Biochemist: Our target is a DUF4783 domain-containing protein from the Bacteroidota/Chlorobiota group, and our binder is an 82-residue minibinder. Here are the two sequences.
Target: MAIIFFVFGSSYLFTQHNNIQQNINNGNKVKIQTVIFNDIESGIVSNDVKKFSQYFSSQPYISLVNGVNGYYSSNQAFYIMEDFFNSFKVISFKMEETKIEGTVSYGKGDYYFEKKGRREVAHLYITLSKSGNKWYITQISIN
Starting binder: DEEEELRAQIEEAKKQFNYFETEYKKELKKLKKSKDSNDKKKAKDKKKVRDLYFFYRNLQQQLKALSKRLKRLRKRKRKRKR

The predicted pose of the binder on its target:
């Protein structure tokens, strides 16, 4: 599968493309939280929750303009976000990463969507939290 | 213990809320003192204050939700004791 390998290899290439292996301690490190924020941005603009749903914690907090407000399982979070993006169709979105501490990372952006032919804006806020050696989405707010 | 886990979540959310509230107040005070700064720096400082405000308000909402869960848990425990 040359095309699939190229797509997978090109993703691996631009992060590890200097012909230096992952184990070389020469500063070709991409922070995992930045990768997660990029996957969230991609998932939002392409209306594809699967691009970031693997990062949900076991019980993220979700607060949305449609009235969702509470703690949900990762499975519930998937369908909640999928339903939201289908109902509030994105026009544009850009993630802005805001770094605060080594165990918590915050992201923000303006979520532009169309409602009855009018451009509307909601403010998106995301919290990533470190647990062990992995980072998880622990909070999503779009209000 | 379910209650202990919920109390730990509440304590973590309080810790994060206190951090954002403190940073918000600090940056708001700096913004008010730098009234005569240039327009680009003033706009950046205003955005920072707005972002801090949104995060600490979001944590207020999280604490409300956690408090409701704790109340429901304690009500179930009271019924079980009967």
């Amino acid at each position: 599968m040359a095309i699939i390998f190229f797509v997978f290899g090109s993703s691996y290439l631009f992060t590890q493309h200097n012909n230096i292996q992952q184990n070389i301690n020469n500063g070709n490190k991409v922070k995992i939280q930045t990768v997660i924020f990029n996957d969230i941005e991609s998932g939002i603009v392409s209306n594809d929750v699967k691009k970031f749903s693997q990062y949900f914690s076991s019980q993220p907090y979700i607060s949305l303009v449609n009235g969702v407000n509470g703690y949900y399982s990762s499975n519930q979070a998937f369908y909640i976000m999928e339903d939201f993006f289908n109902s509030f169709k994105v026009i544009s979105f850009k993630m802005e990463e805001t770094k605060i501490e080594g165990t918590v990372s915050y992201g923000k952006g303006d979520y532009y969507f169309e409602k009855k032919g009018r451009r509307e804006v909601a403010h998106l806020y995301i919290t990533l939290s470190k647990s062990g050696n992995k980072w998880y989405i622990t909070q999503i707010s779009i209000n | 213990d379910e209650e202990e886990e919920l109390r730990a979540q509440i304590e973590e959310a309080k810790k994060q809320f206190n951090y954002f509230e403190t940073e918000y107040k600090k940056e708001l005070k700096k913004l008010k003192k730098s009234k005569d700064s240039n327009d680009k720096k003033k706009a950046k400082d205003k955005k920072k204050v707005r972002d801090l405000y949104f995060f600490y308000r979001n944590l207020q909402q999280q604490l409300k939700a956690l408090s409701k869960r704790l109340k429901r848990l304690r009500k179930r425990k009271r019924k079980r004791k009967r």
Where does the binder sit?

Structural biologist: Mostly on target strands. The surface offers the aromatics Y61, Y71, Y106 and Y125, the hydroxyl-bearing T127, S129, T138 and S141, and charged residues including E96, E97, K99 and K108. The starting binder covers it with two helices. On helix 1, Q16 hydrogen-bonds to target Y106 and F20 packs against it. On helix 2, F54 and F55 meet Y125, F55 also meets Y106, and Q62, L66 and R69 lie along Y71. K47 and D51 pair with target E96 and K108. Bear in mind that the structures and the direction of every binding change are computed; no measurement has confirmed them.

Biochemist: Start with helix 1. What happens to affinity for the target when Q16E is introduced into the binder?

Structural biologist: Predicted affinity rises. Q16 hydrogen-bonds to target Y106; E16 instead hydrogen-bonds to S129 and T138 and packs against T127. Nearby, binder K15 gains a hydrogen bond to the backbone of K130, while N58 loses its contacts with Q139 and S141. My inference is that a carboxylate suits this hydroxyl-rich patch. Q16E joins the running best.

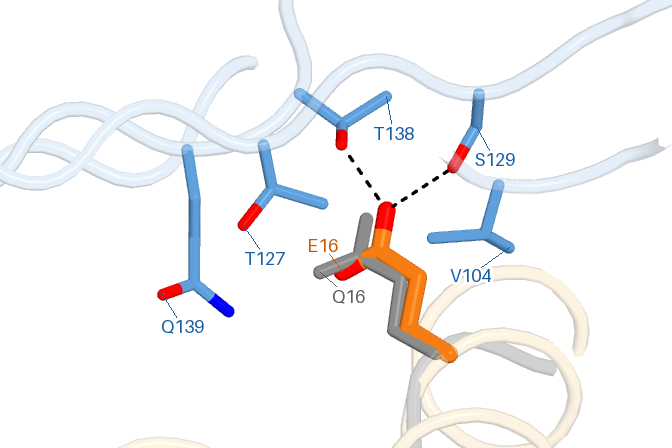
Close-up of Q16E, with the old binder laid onto the new pose: old side chain gray, new one orange, and target residues V104, T127, S129, T138 and Q139 blue. In every panel, a dashed line is a polar contact in that particular model; the text goes by what most predictions agree on, which may be fewer bonds.

Biochemist: One turn along, F20W. What's its effect on binding to the target?

Structural biologist: Negative, and the predicted drop is large. F20 packs against target V104, Y106 and T127. With W20 the model settles on no dependable pose, so there are no new contacts to read. Perhaps the bulkier ring system is too big for the space, but that is a guess. F20 stays.

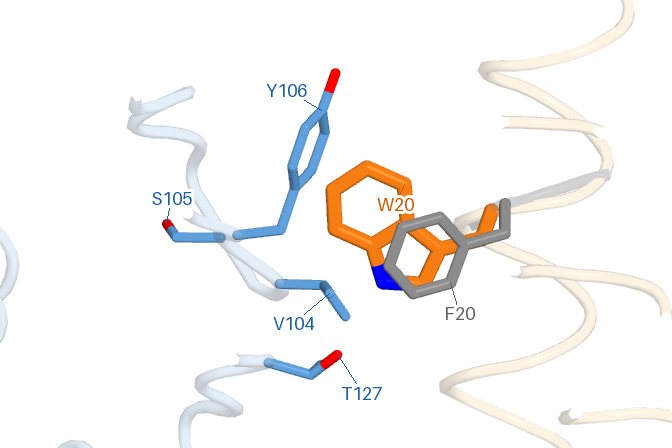
Close-up of F20W laid onto the earlier design's pose, with target residues V104, S105, Y106 and T127.

Biochemist: Now helix 2. Does the binder bind the target better with Q62M?

Structural biologist: No, much worse by prediction. Q62 packs against target Y61 and hydrogen-bonds to Y71. The M62 mutant yields no trustworthy pose, so the contacts can't tell us why. The edit is dropped and Q62 remains.

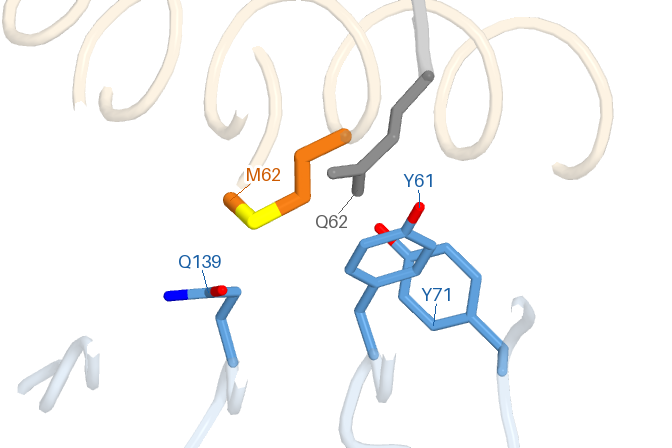
Close-up of Q62M, with target residues Y61, Y71 and Q139.

Biochemist: My colleague thinks the F55M mutant binds the target more poorly than the running best. Is that true?

Structural biologist: Yes, the prediction agrees with your colleague: binding is weaker. F55 packs against both Y106 and Y125 of the target, whereas M55 keeps only Y125. Binder K48 also ends up near target K99, putting two positive charges close together. Losing the flat ring probably costs the contact with Y106. F55 stays.

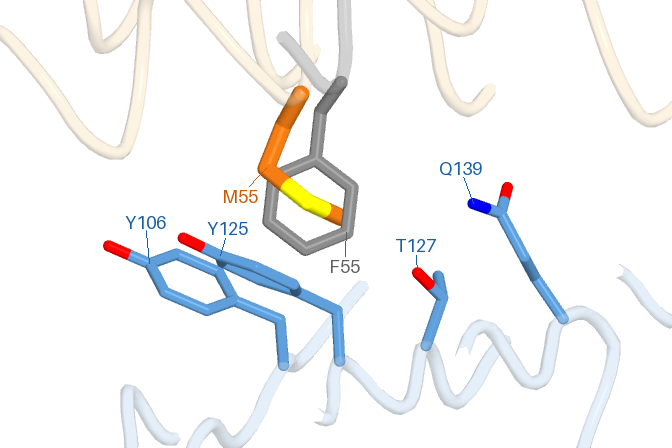
Close-up of F55M, with target residues Y106, Y125, T127 and Q139.

Biochemist: I'm worried L59H might wreck binding. Should I be?

Structural biologist: No, it is predicted to enhance it. L59 only grazes target Q139. H59 packs against Q139 and T127 and hydrogen-bonds to T127, so a polar side chain seems to find more to do here than a greasy one. Q62 also gains packing on Y71, though Q9 and E12 on helix 1 lose their contacts with Y71 and T138. L59H is carried forward beside Q16E.

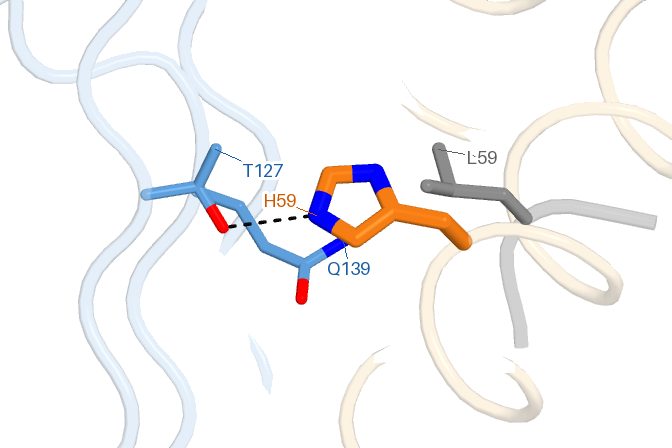
Close-up of L59H, with target residues T127 and Q139.

Biochemist: Would F54Y hurt the binder's grip on the target?

Structural biologist: No, the predicted grip holds steady. F54 packs against target Y125, and so does Y54. Elsewhere, E16 loses its packing on T127. Both side chains offer an aromatic ring, which may be what matters here. With no gain, F54 is kept.

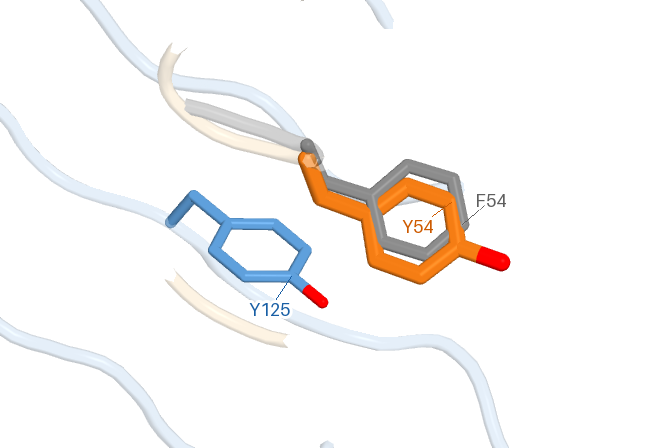
Close-up of F54Y, with target residue Y125.

Biochemist: Let's put Q62M into the running best again, now that it carries H59. What happens to affinity?

Structural biologist: This time predicted affinity rises. Q62 packs against target Y61 and Y71 and hydrogen-bonds to Y71 and Q139. M62 gives up those hydrogen bonds but packs against all three residues, and F55 gains contact with I126. E16 loses its packing on T127. A flexible, greasy side chain plausibly suits the two tyrosines. The only difference from the earlier attempt is H59 in place of L59, so the benefit may depend on it, though the contacts don't show how. Q62M is carried forward.

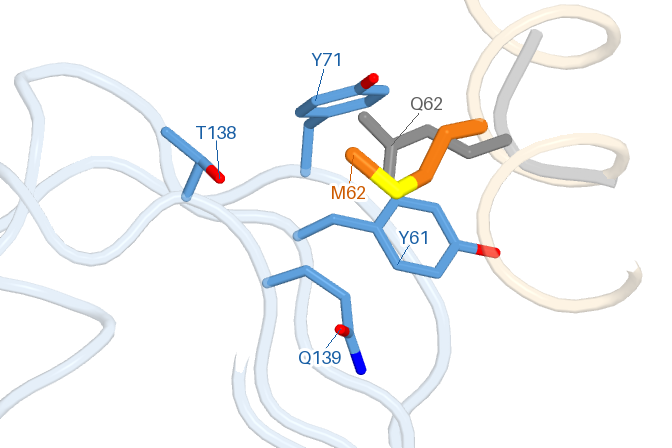
Close-up of Q62M in the binder carrying H59, with target residues Y61, Y71, T138 and Q139.

Biochemist: Back to position 55. What's the effect of F55I?

Structural biologist: Negative, with a large predicted loss. F55 now touches target Y106, Y125 and I126; I55 keeps only Y125. The neighbors suffer too: L52 loses Y106 and F54 loses Y125. D51 gains a salt bridge with K108, which evidently doesn't compensate. As with F55M, the likely problem is the missing ring. F55 stays.

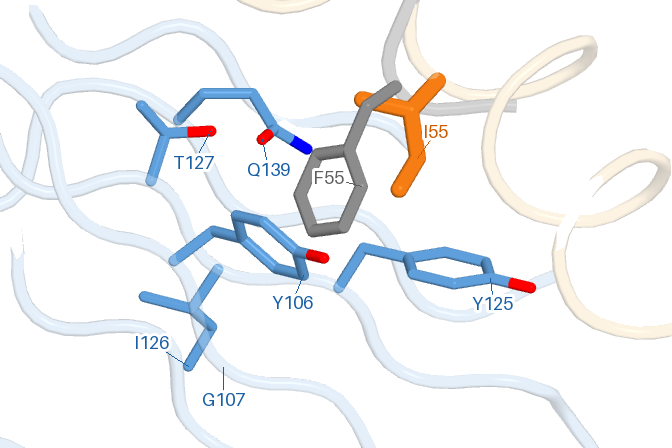
Close-up of F55I, with target residues Y106, G107, Y125, I126, T127 and Q139.

Biochemist: Does the binder bind the target better with K47N, higher up helix 2?

Structural biologist: No, about the same by prediction. In the running best, K47 no longer pairs with E96 but lies near target K108, a like charge. N47 has no lasting contact with the target, while N58 gains a hydrogen bond to S141. Removing an unproductive lysine seems to cost little. K47 is kept.

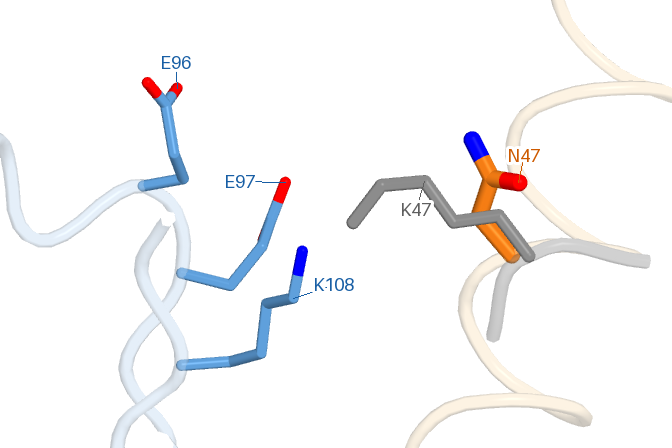
Close-up of K47N, with target residues E96, E97 and K108.

Biochemist: Is the D51K mutant a poorer binder than the running best, as my colleague thinks?

Structural biologist: Yes, far poorer by prediction. D51 packs against target K108 and Y125 and hydrogen-bonds to Y125, despite having the like-charged E97 nearby. K51 leaves the model without a reliable pose. A lysine here would probably be repelled by K108. D51 stays.

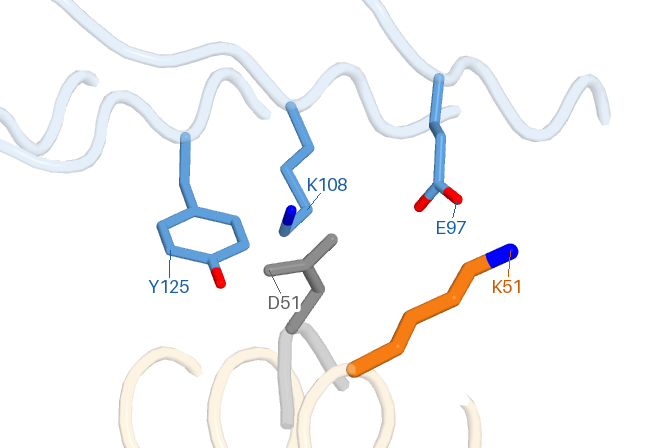
Close-up of D51K, with target residues E97, K108 and Y125.

Biochemist: F55Y keeps the ring and adds a hydroxyl. Should I worry about it?

Structural biologist: Yes, binding is predicted to worsen greatly. F55 packs against target Y106, Y125 and I126, but the Y55 mutant gives no pose worth trusting. The added polar group may be unwelcome in such a greasy spot, though without a pose that remains an inference. F55 stays.

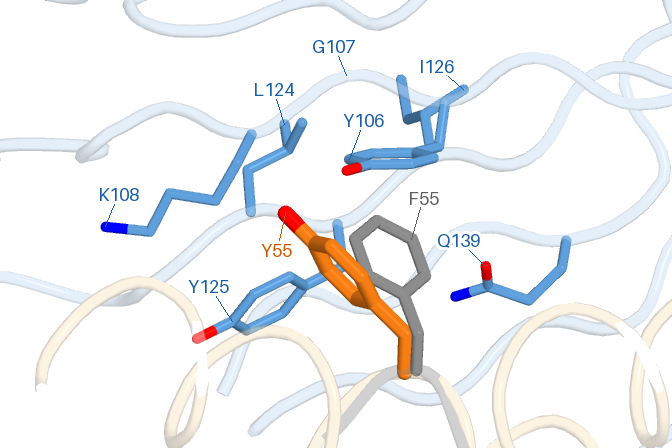
Close-up of F55Y laid onto the earlier design's pose, with target residues Y106, G107, K108, L124, Y125, I126 and Q139.

Biochemist: Would L52F weaken the grip?

Structural biologist: No, predicted binding stays level. Both L52 and F52 pack against target Y106. F55 loses I126 while N58 gains a hydrogen bond to S141, a trade that may roughly balance. L52 is kept.

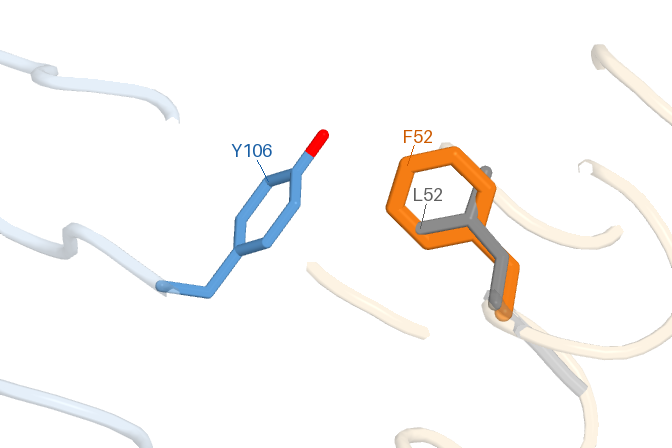
Close-up of L52F, with target residue Y106.

Biochemist: Near the end of the contact, what does R69S do to affinity?

Structural biologist: Predicted affinity holds steady. R69 hydrogen-bonds to target Q59, and S69 makes no lasting contact. N58 again picks up S141. The arginine's single hydrogen bond apparently contributes little. R69 is kept.

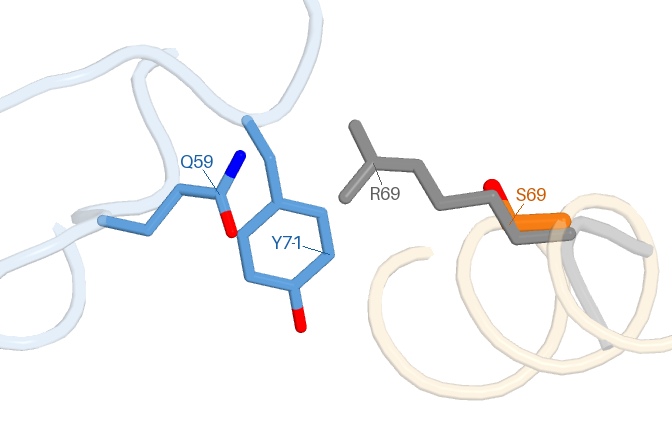
Close-up of R69S, with target residues Q59 and Y71.

Biochemist: And R69Q?

Structural biologist: Neutral, by prediction. Q69 also loses the hydrogen bond to Q59 and merely brushes Y71. That fits the serine result: this position looks tolerant. R69 remains.

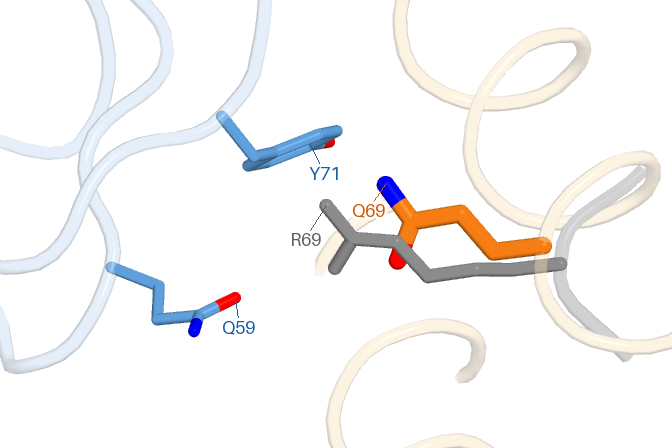
Close-up of R69Q, with target residues Q59 and Y71.

Biochemist: Does the binder do better with M62L, one greasy side chain for another?

Structural biologist: No, far worse by prediction. M62 packs against target Y61, Y71 and Q139; L62 keeps only Y61. H59 loses its contacts with T127, and Y19 its hydrogen bond to E101. D51 gains a salt bridge with K108, but the balance is poor. Leucine's shorter reach may explain the lost packing. M62 stays.

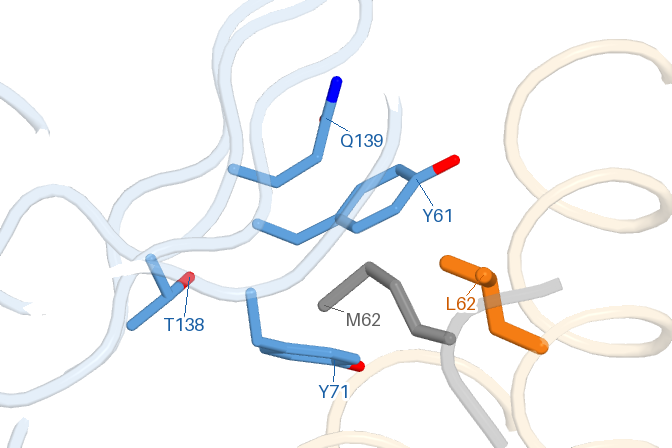
Close-up of M62L, with target residues Y61, Y71, T138 and Q139.

Biochemist: Last, L66V. My colleague expects it to bind more poorly than the running best. Is that so?

Structural biologist: No, predicted binding is comparable. L66 and V66 both pack against target Y71, so the smaller side chain seems sufficient. L66 is kept.

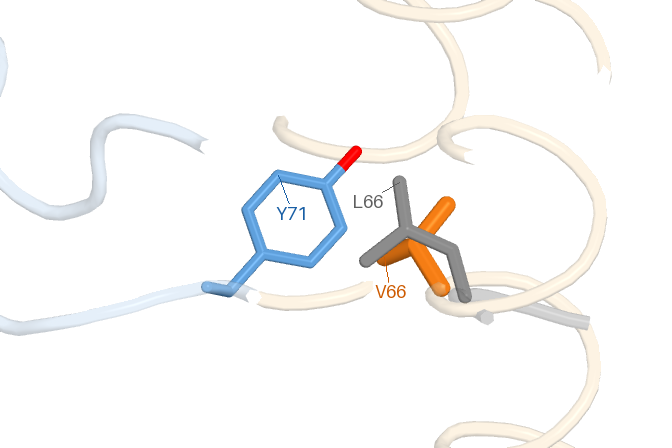
Close-up of L66V, with target residue Y71.

Biochemist: So which binder do we end with?

Structural biologist: The starting design with Q16E + L59H + Q62M, predicted to bind far better than the start.
Final binder: DEEEELRAQIEEAKKEFNYFETEYKKELKKLKKSKDSNDKKKAKDKKKVRDLYFFYRNHQQMLKALSKRLKRLRKRKRKRKR

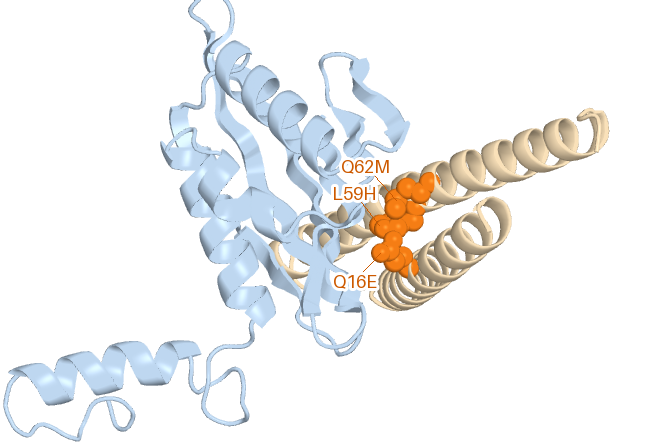
The whole final complex, with the target pale blue, the binder pale orange, and side chains that differ from the start as orange spheres.

Biochemist: What does this target want from a binder?

Structural biologist: The predictions favor a greasy, aromatic center with polar groups beside it. Position 55 needs phenylalanine, since methionine, isoleucine and tyrosine all score as losses against Y106, Y125 and I126. F20 should stay rather than become tryptophan. Position 54 accepts either phenylalanine or tyrosine against Y125.

Around that center, E16 suits S129 and T138, and H59 suits T127 and Q139. M62 suits Y61, Y71 and Q139, but it is favored only with H59 present; leucine there is a poor substitute. Keep an acid at 51, near K108 and Y125, and avoid lysine.

Positions 47, 52, 66 and 69 tolerate the changes tried, so they are less promising places to look for gains. Above all, retest an edit when its neighbors change: Q62M shows that a prediction can reverse with its surroundings.